A valine on one of the target's helices sits at the heart of this site, a small hydrophobic knob with acidic residues just before it in the chain. The target is a DUF3630 domain-containing protein from Colwellia, possibly just one domain of it, and the binder is a nanobody. All structures and binding outcomes here are computed predictions, with no measurements behind them.

Target: MLSKQHTINLISTIDNQITITFNTEWFQEDISTLSQLILSKIFHHQLKEKIIGADRENLRFTWQASEFLLNFDYYSQSCWVNAHDEVSQMTIPALHELLTASSSQ

Starting nanobody: EVQLVESGGGLVQTGDSLRLSCAASGSISSGDVVAWFRQAPGKQRELVARVDSDGTPSYADFAKVRFTISRDTAKQTVYLQMSSLRPEDTAVYYCAVARGRRSYWGQGTQVTVSS

Modelled complex:
Amino acid sequence: MLSKQHTINLISTIDNQITITFNTEWFQEDISTLSQLILSKIFHHQLKEKIIGADRENLRFTWQASEFLLNFDYYSQSCWVNAHDEVSQMTIPALHELLTASSSQ
Amino acid sequence: EVQLVESGGGLVQTGDSLRLSCAASGSISSGDVVAWFRQAPGKQRELVARVDSDGTPSYADFAKVRFTISRDTAKQTVYLQMSSLRPEDTAVYYCAVARGRRSYWGQGTQVTVSS
Repeated sequence: MLSKQHTINLISTIDNQITITFNTEWFQEDISTLSQLILSKIFHHQLKEKIIGADRENLRFTWQASEFLLNFDYYSQSCWVNAHDEVSQMTIPALHELLTASSSQ
Repeated sequence: EVQLVESGGGLVQTGDSLRLSCAASGSISSGDVVAWFRQAPGKQRELVARVDSDGTPSYADFAKVRFTISRDTAKQTVYLQMSSLRPEDTAVYYCAVARGRRSYWGQGTQVTVSS
């Protein structure tokens, strides 16, 4: 009956990185669900690469000629988006606005 | 230090073409990334097009077919050729150069597309 459901708690930009927190503790097996929760808000993204390490999972994606990394660190329970290159860093505010506008939906 | 001055903006009609220019003081080097951004009132600045350090251009979805970014190394000038302009393209257009961890911005040039 009761299913585990993750929701985004807070989205903030600190040092030109978008930090994302969730309402519930999550584990490595949840990352595919959490990443889809985030990426579904980014209309017209293209997933380019997924790298799974011992502690971390990194998803590289593009959005409107900019390139970003969506990162999960299991030990620290952290999730963040950073730009892959300098021009993409300039679009972090636009991506943040997109993510927060979608959450108000 | 790089100073950038955009020009070529103005009032045009839907369907018109317009070429924006960005004159750089000092040298734009081959390692620099040059880009055009735009900002409509009340919106975040968005990437229109970029030329990477290897000379490869990339475009936002709305610009892929209608806009062309280029640079003239002899004149230290970056261009944005815009065609098939629409009212949605109305914005202040900014030239930008990324060098290492620094970015340099022009003051912008207004493009207004009337229906």

Numbering is sequential along each chain, with no antibody scheme applied. The valine is target V87, covered at the start by binder V33, F37, L47 and R50. Binder R50 also forms a salt bridge with target D85, while binder F37, S103 and W105 rest against target M90. Each variant mutates the incumbent, the best nanobody so far, and is compared with it.

## Variant 1: positions 33 and 98

V33→W with A98→N is predicted to be severely damaging. In the incumbent, V33 of CDR1 lies against target V87 and A98 of CDR3 against target E86, but the variant has no reliable pose. Either larger side chain might crowd this loop-to-helix junction.

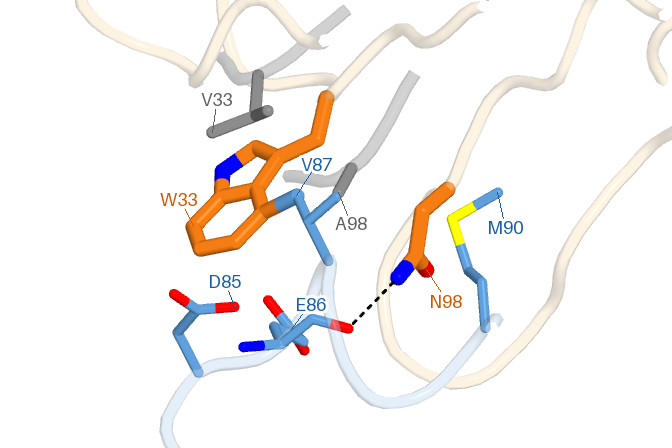
V33→W and A98→N near target D85, E86, V87 and M90, with old side chains gray, new ones orange and target residues blue. Only one of the repeated predictions is pictured each time, with dashes for its possible hydrogen bonds; the discussion ignores those that don't recur across predictions.

## Variant 2: positions 50 and 59

R50→Y with Y59→W, both in CDR2, scores far below the incumbent. Tyrosine lacks the positive charge that pairs R50 with target D85, whereas Y59 only grazes target A65. No dependable complex emerges, and the lost salt bridge is the likelier cause.

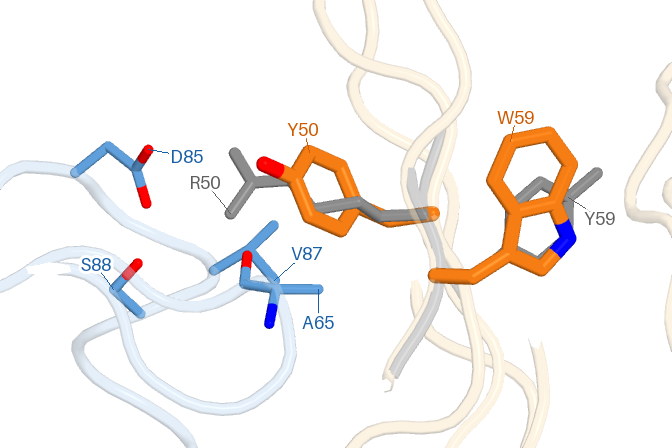
R50→Y and Y59→W overlaid on the earlier pose, with target A65, D85, V87 and S88.

## Variant 3: positions 50 and 59

R50→I with Y59→F is expected to hurt badly. Position 59 loses only a hydroxyl. Isoleucine could in principle keep a hydrophobic contact with target V87, but offers nothing to target D85, and the binder finds no convincing placement.

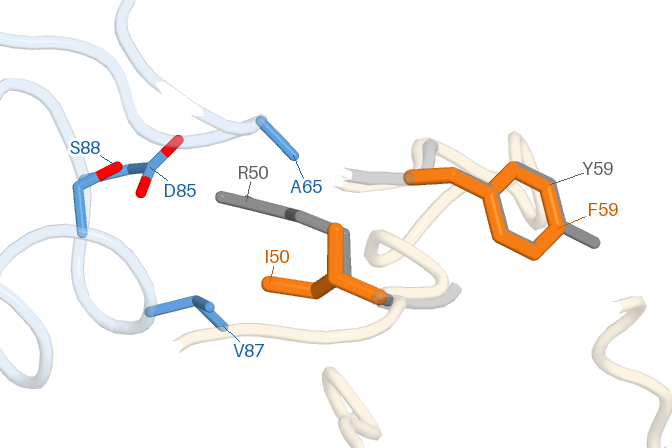
R50→I and Y59→F overlaid on the earlier pose, with target A65, D85, V87 and S88.

## Variant 4: positions 50 and 100

With R50→I and G100→K, the nanobody is predicted to bind much more weakly. G100 in CDR3 skims target E86, so a lysine there might seem well placed. It does not make up for the missing arginine, and the pose is undefined.

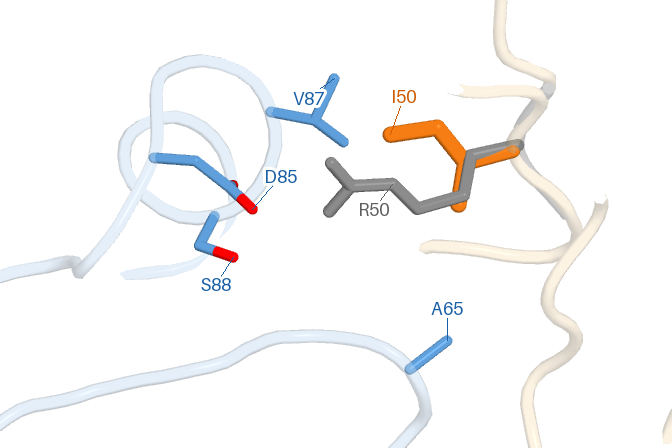
R50→I overlaid on the earlier pose, with target A65, D85, V87 and S88.

## Variant 5: positions 33 and 101

V33→I with R101→G is predicted to improve binding. I33 keeps the contact with target V87 using a slightly larger side chain. Where R101 in CDR3 only brushed target E86, G101 hydrogen bonds to it through the backbone, perhaps because glycine lets the loop settle closer.

Binder L47 also reaches target S66, and R50 now lies against target A65 and hydrogen bonds to its backbone. Neither mutation can be credited alone, and both carry forward in the new incumbent.

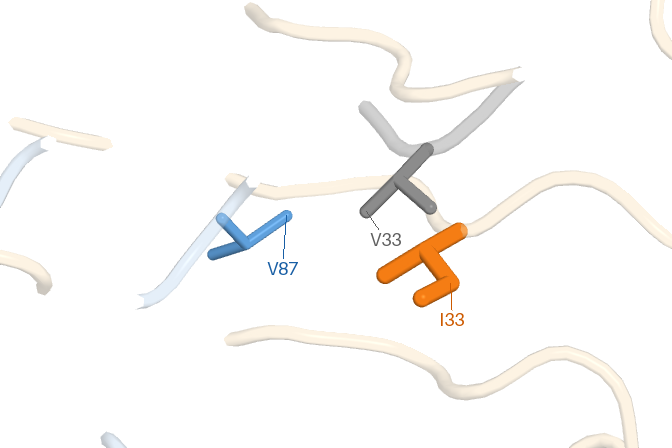
V33→I beside target V87.

## Variant 6: positions 50 and 102

R50→V with R102→H is predicted to impair binding sharply. In this incumbent, R50 spans target A65 and V87, pairs with D85 and hydrogen bonds to S88, while R102 is marginal to target E86. Valine is probably too short and nonpolar to stand in, and no trustworthy pose results.

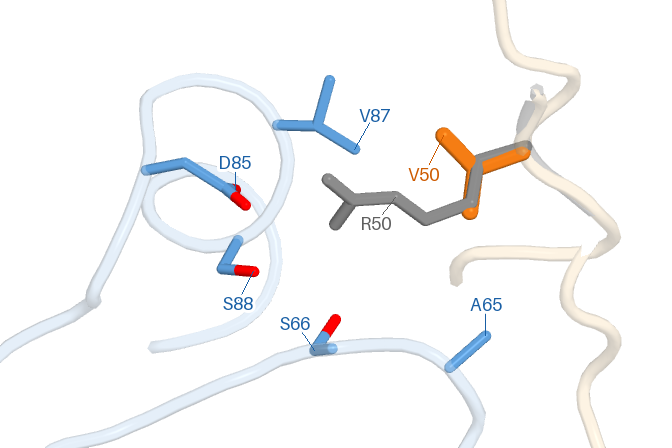
R50→V overlaid on the earlier pose, with target A65, S66, D85, V87 and S88.

## Variant 7: position 103

S103→L scores far above the incumbent. By this stage, S103 in CDR3 has no consistent contact with the target. Leucine packs against target M90, and the pairing of these nonpolar side chains plausibly explains the gain. Elsewhere, binder Q44 gains a hydrogen bond to target E97 and binder L47 loses touch with target S66. L103 joins I33 and G101 in the new incumbent.

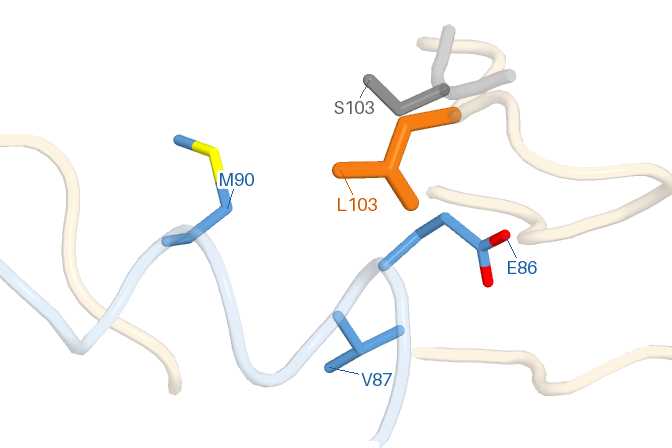
S103→L with target E86, V87 and M90.

## Variant 8: position 50

On its own, R50→M is predicted to be highly damaging. Methionine is long and flexible like arginine, but cannot reproduce the salt bridge to target D85 or the hydrogen bond to target S88. The complex is left unresolved, suggesting that reach is not enough without the charged tip.

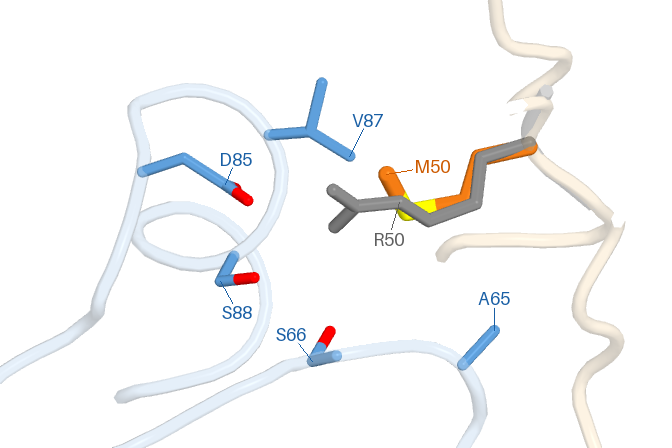
R50→M overlaid on the earlier pose, with target A65, S66, D85, V87 and S88.

## Variant 9: positions 58 and 98

S58→Y with A98→S scores far below the incumbent. S58 in CDR2 rests on target A65, and A98 is at the fringe of target E86 and V87. A bulky ring or an added hydroxyl might fit poorly, but without a credible pose the cause stays open.

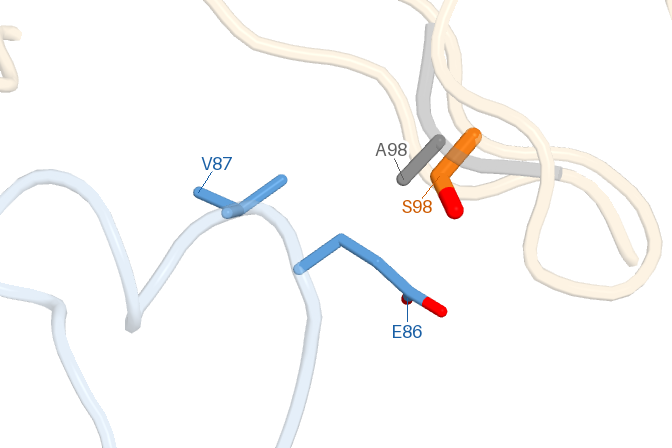
A98→S overlaid on the earlier pose, with target E86 and V87.

## Variant 10: positions 50 and 58

Much weaker binding is predicted for R50→G with S58→P. Glycine removes the side chain that engages target D85, V87 and S88, and proline may distort the backbone next to target A65. The binder has no settled position.

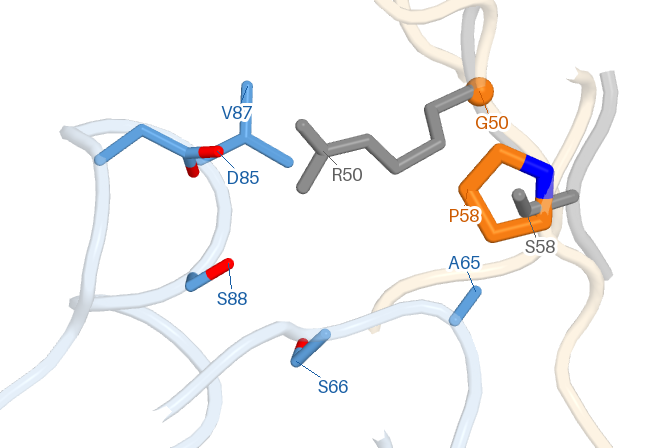
R50→G and S58→P overlaid on the earlier pose, with target A65, S66, D85, V87 and S88.

## Variant 11: positions 50 and 59

R50→D with Y59→F is expected to hurt. The binder adopts a different pose, with D50 against target F43 and position 59 losing its faint contact with target Q64 and A65. Aspartate would face the like charge of target D85 in the old pose, which may explain the move.

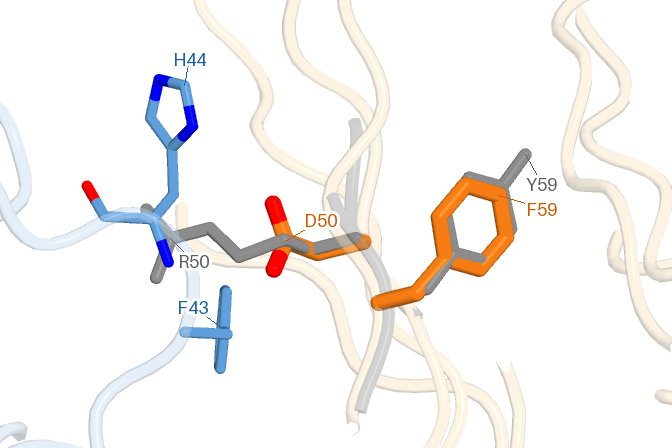
R50→D and Y59→F with target F43 and H44, the old binder overlaid on the new pose.

## Variant 12: positions 50 and 101

R50→Y with G101→K is predicted to impair binding severely. The arginine that pairs with target D85 goes, as does the glycine whose backbone bonds to target E86. No reliable pose remains, so their effects cannot be separated.

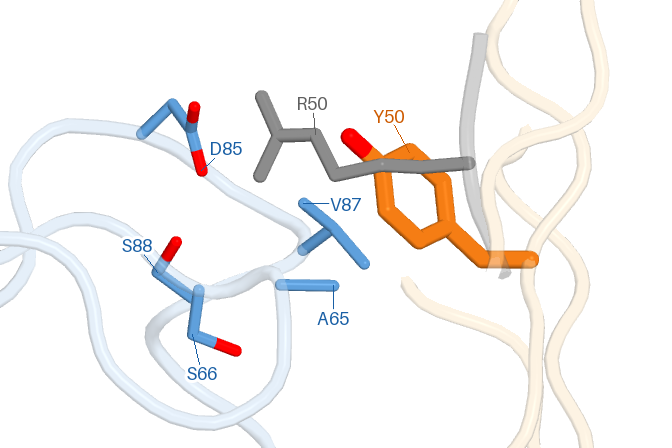
R50→Y with target A65, S66, D85, V87 and S88.

## Variant 13: position 102

R102→V is predicted to be tolerated, scoring about level with the incumbent, which stays. Arginine and valine alike only graze target E86, so this CDR3 charge seems to contribute little despite the acid nearby.

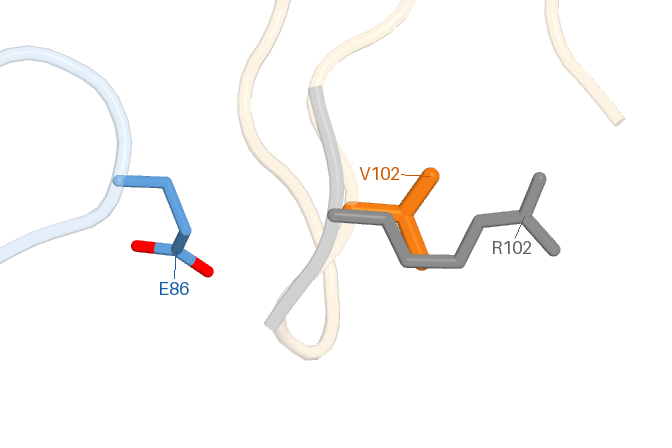
R102→V beside target E86.

## Variant 14: positions 59 and 103

Y59→W with L103→N scores well below the incumbent, a large drop. W59 stays as peripheral to target Q64 and A65 as tyrosine was. N103 trades packing on target M90 for a hydrogen bond to the backbone of target E86, probably a poor exchange.

Binder I33, A35 and Q44 also lose their contacts with target D85, V87 and E97, respectively. New packing of binder Q44 on target A94 and binder A60 on target Q64 does not compensate.

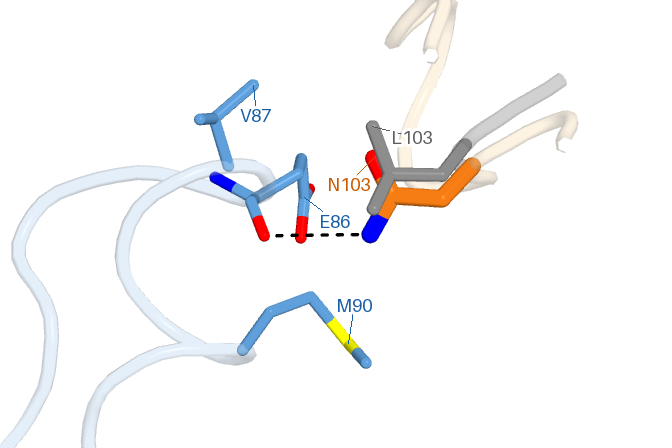
L103→N with target E86, V87 and M90.

## Variant 15: positions 58 and 59

S58→R with Y59→Q is predicted to leave binding about unchanged, and is not kept. R58 retains the contact with target A65 and adds a salt bridge to target E67, while Q59 remains marginal. The contacts do not explain why the new ion pair brings no gain.

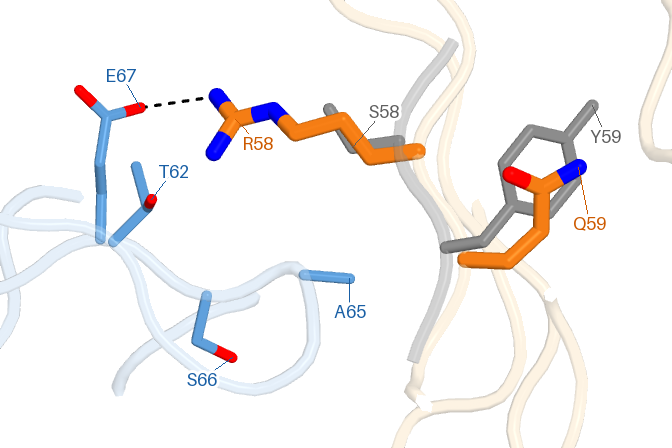
S58→R and Y59→Q with target T62, A65, S66 and E67.

## Variant 16: position 103

With L103→G alone, the nanobody is predicted to bind far more weakly. Glycine hardly reaches target M90, supporting the idea that this position needs nonpolar bulk. Binder I33 and S58 slip off target D85 and A65, and binder Q44 loses its hydrogen bond to target E97. Fresh packing of binder F37 on target T91, and of Q44 on target A94 and E97, is not enough.

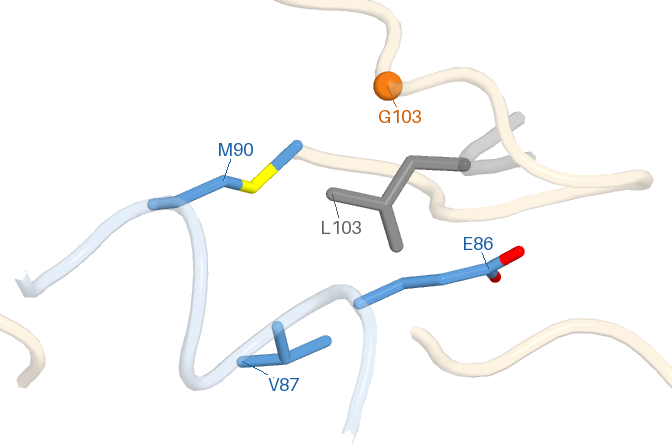
L103→G with target E86, V87 and M90.

## Variant 17: position 50

R50→L is expected to hurt greatly. Leucine might suit target A65 and V87, but leaves target D85 and S88 without the arginine's polar contacts, and no believable pose is found.

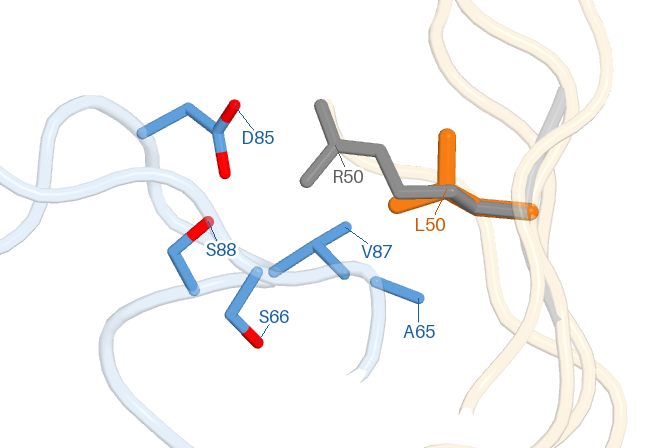
R50→L overlaid on the earlier pose, with target A65, S66, D85, V87 and S88.

## The resulting design

The best design overall is variant 7, carrying V33→I, R101→G and S103→L. It scores far above the starting nanobody, and its interface is modelled with confidence.

Final nanobody: EVQLVESGGGLVQTGDSLRLSCAASGSISSGDIVAWFRQAPGKQRELVARVDSDGTPSYADFAKVRFTISRDTAKQTVYLQMSSLRPEDTAVYYCAVARGGRLYWGQGTQVTVSS

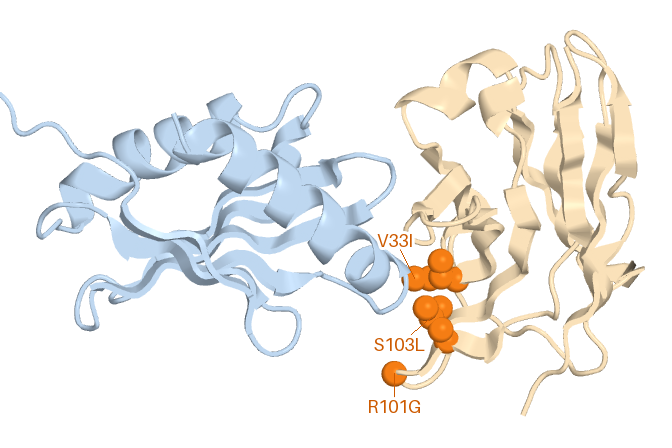
The final complex, with the target pale blue, the binder pale orange and side chains that differ from the start as orange spheres.

## What the target wants

The predictions favor nonpolar cover for the target's V87 and M90. Binder I33, A35, F37 and L47 surround V87, while F37, R45, L103 and W105 enclose M90. Leucine at 103 is the clearest single gain, doing much better than serine or glycine. Isoleucine at 33 and glycine at 101, with its backbone bond to target E86, are favored as a pair.

They also favor arginine at binder position 50, whose stem lies against target A65 and V87 and whose tip engages D85 and S88. Every variant replacing it, whether with a hydrophobic, aromatic, tiny or acidic residue, scores lower. At the edges, binder D61 hydrogen bonds to target H44 and Q64, and binder Q44 to target E97.

The main changes to avoid are losing R50 and making position 103 small or polar. Tryptophan at 33, tyrosine at 58 and polar residues at 98 are suspect, though tested only in pairs. Position 102 accepts valine, and the R58 and Q59 pair is tolerated, but neither brings a predicted benefit.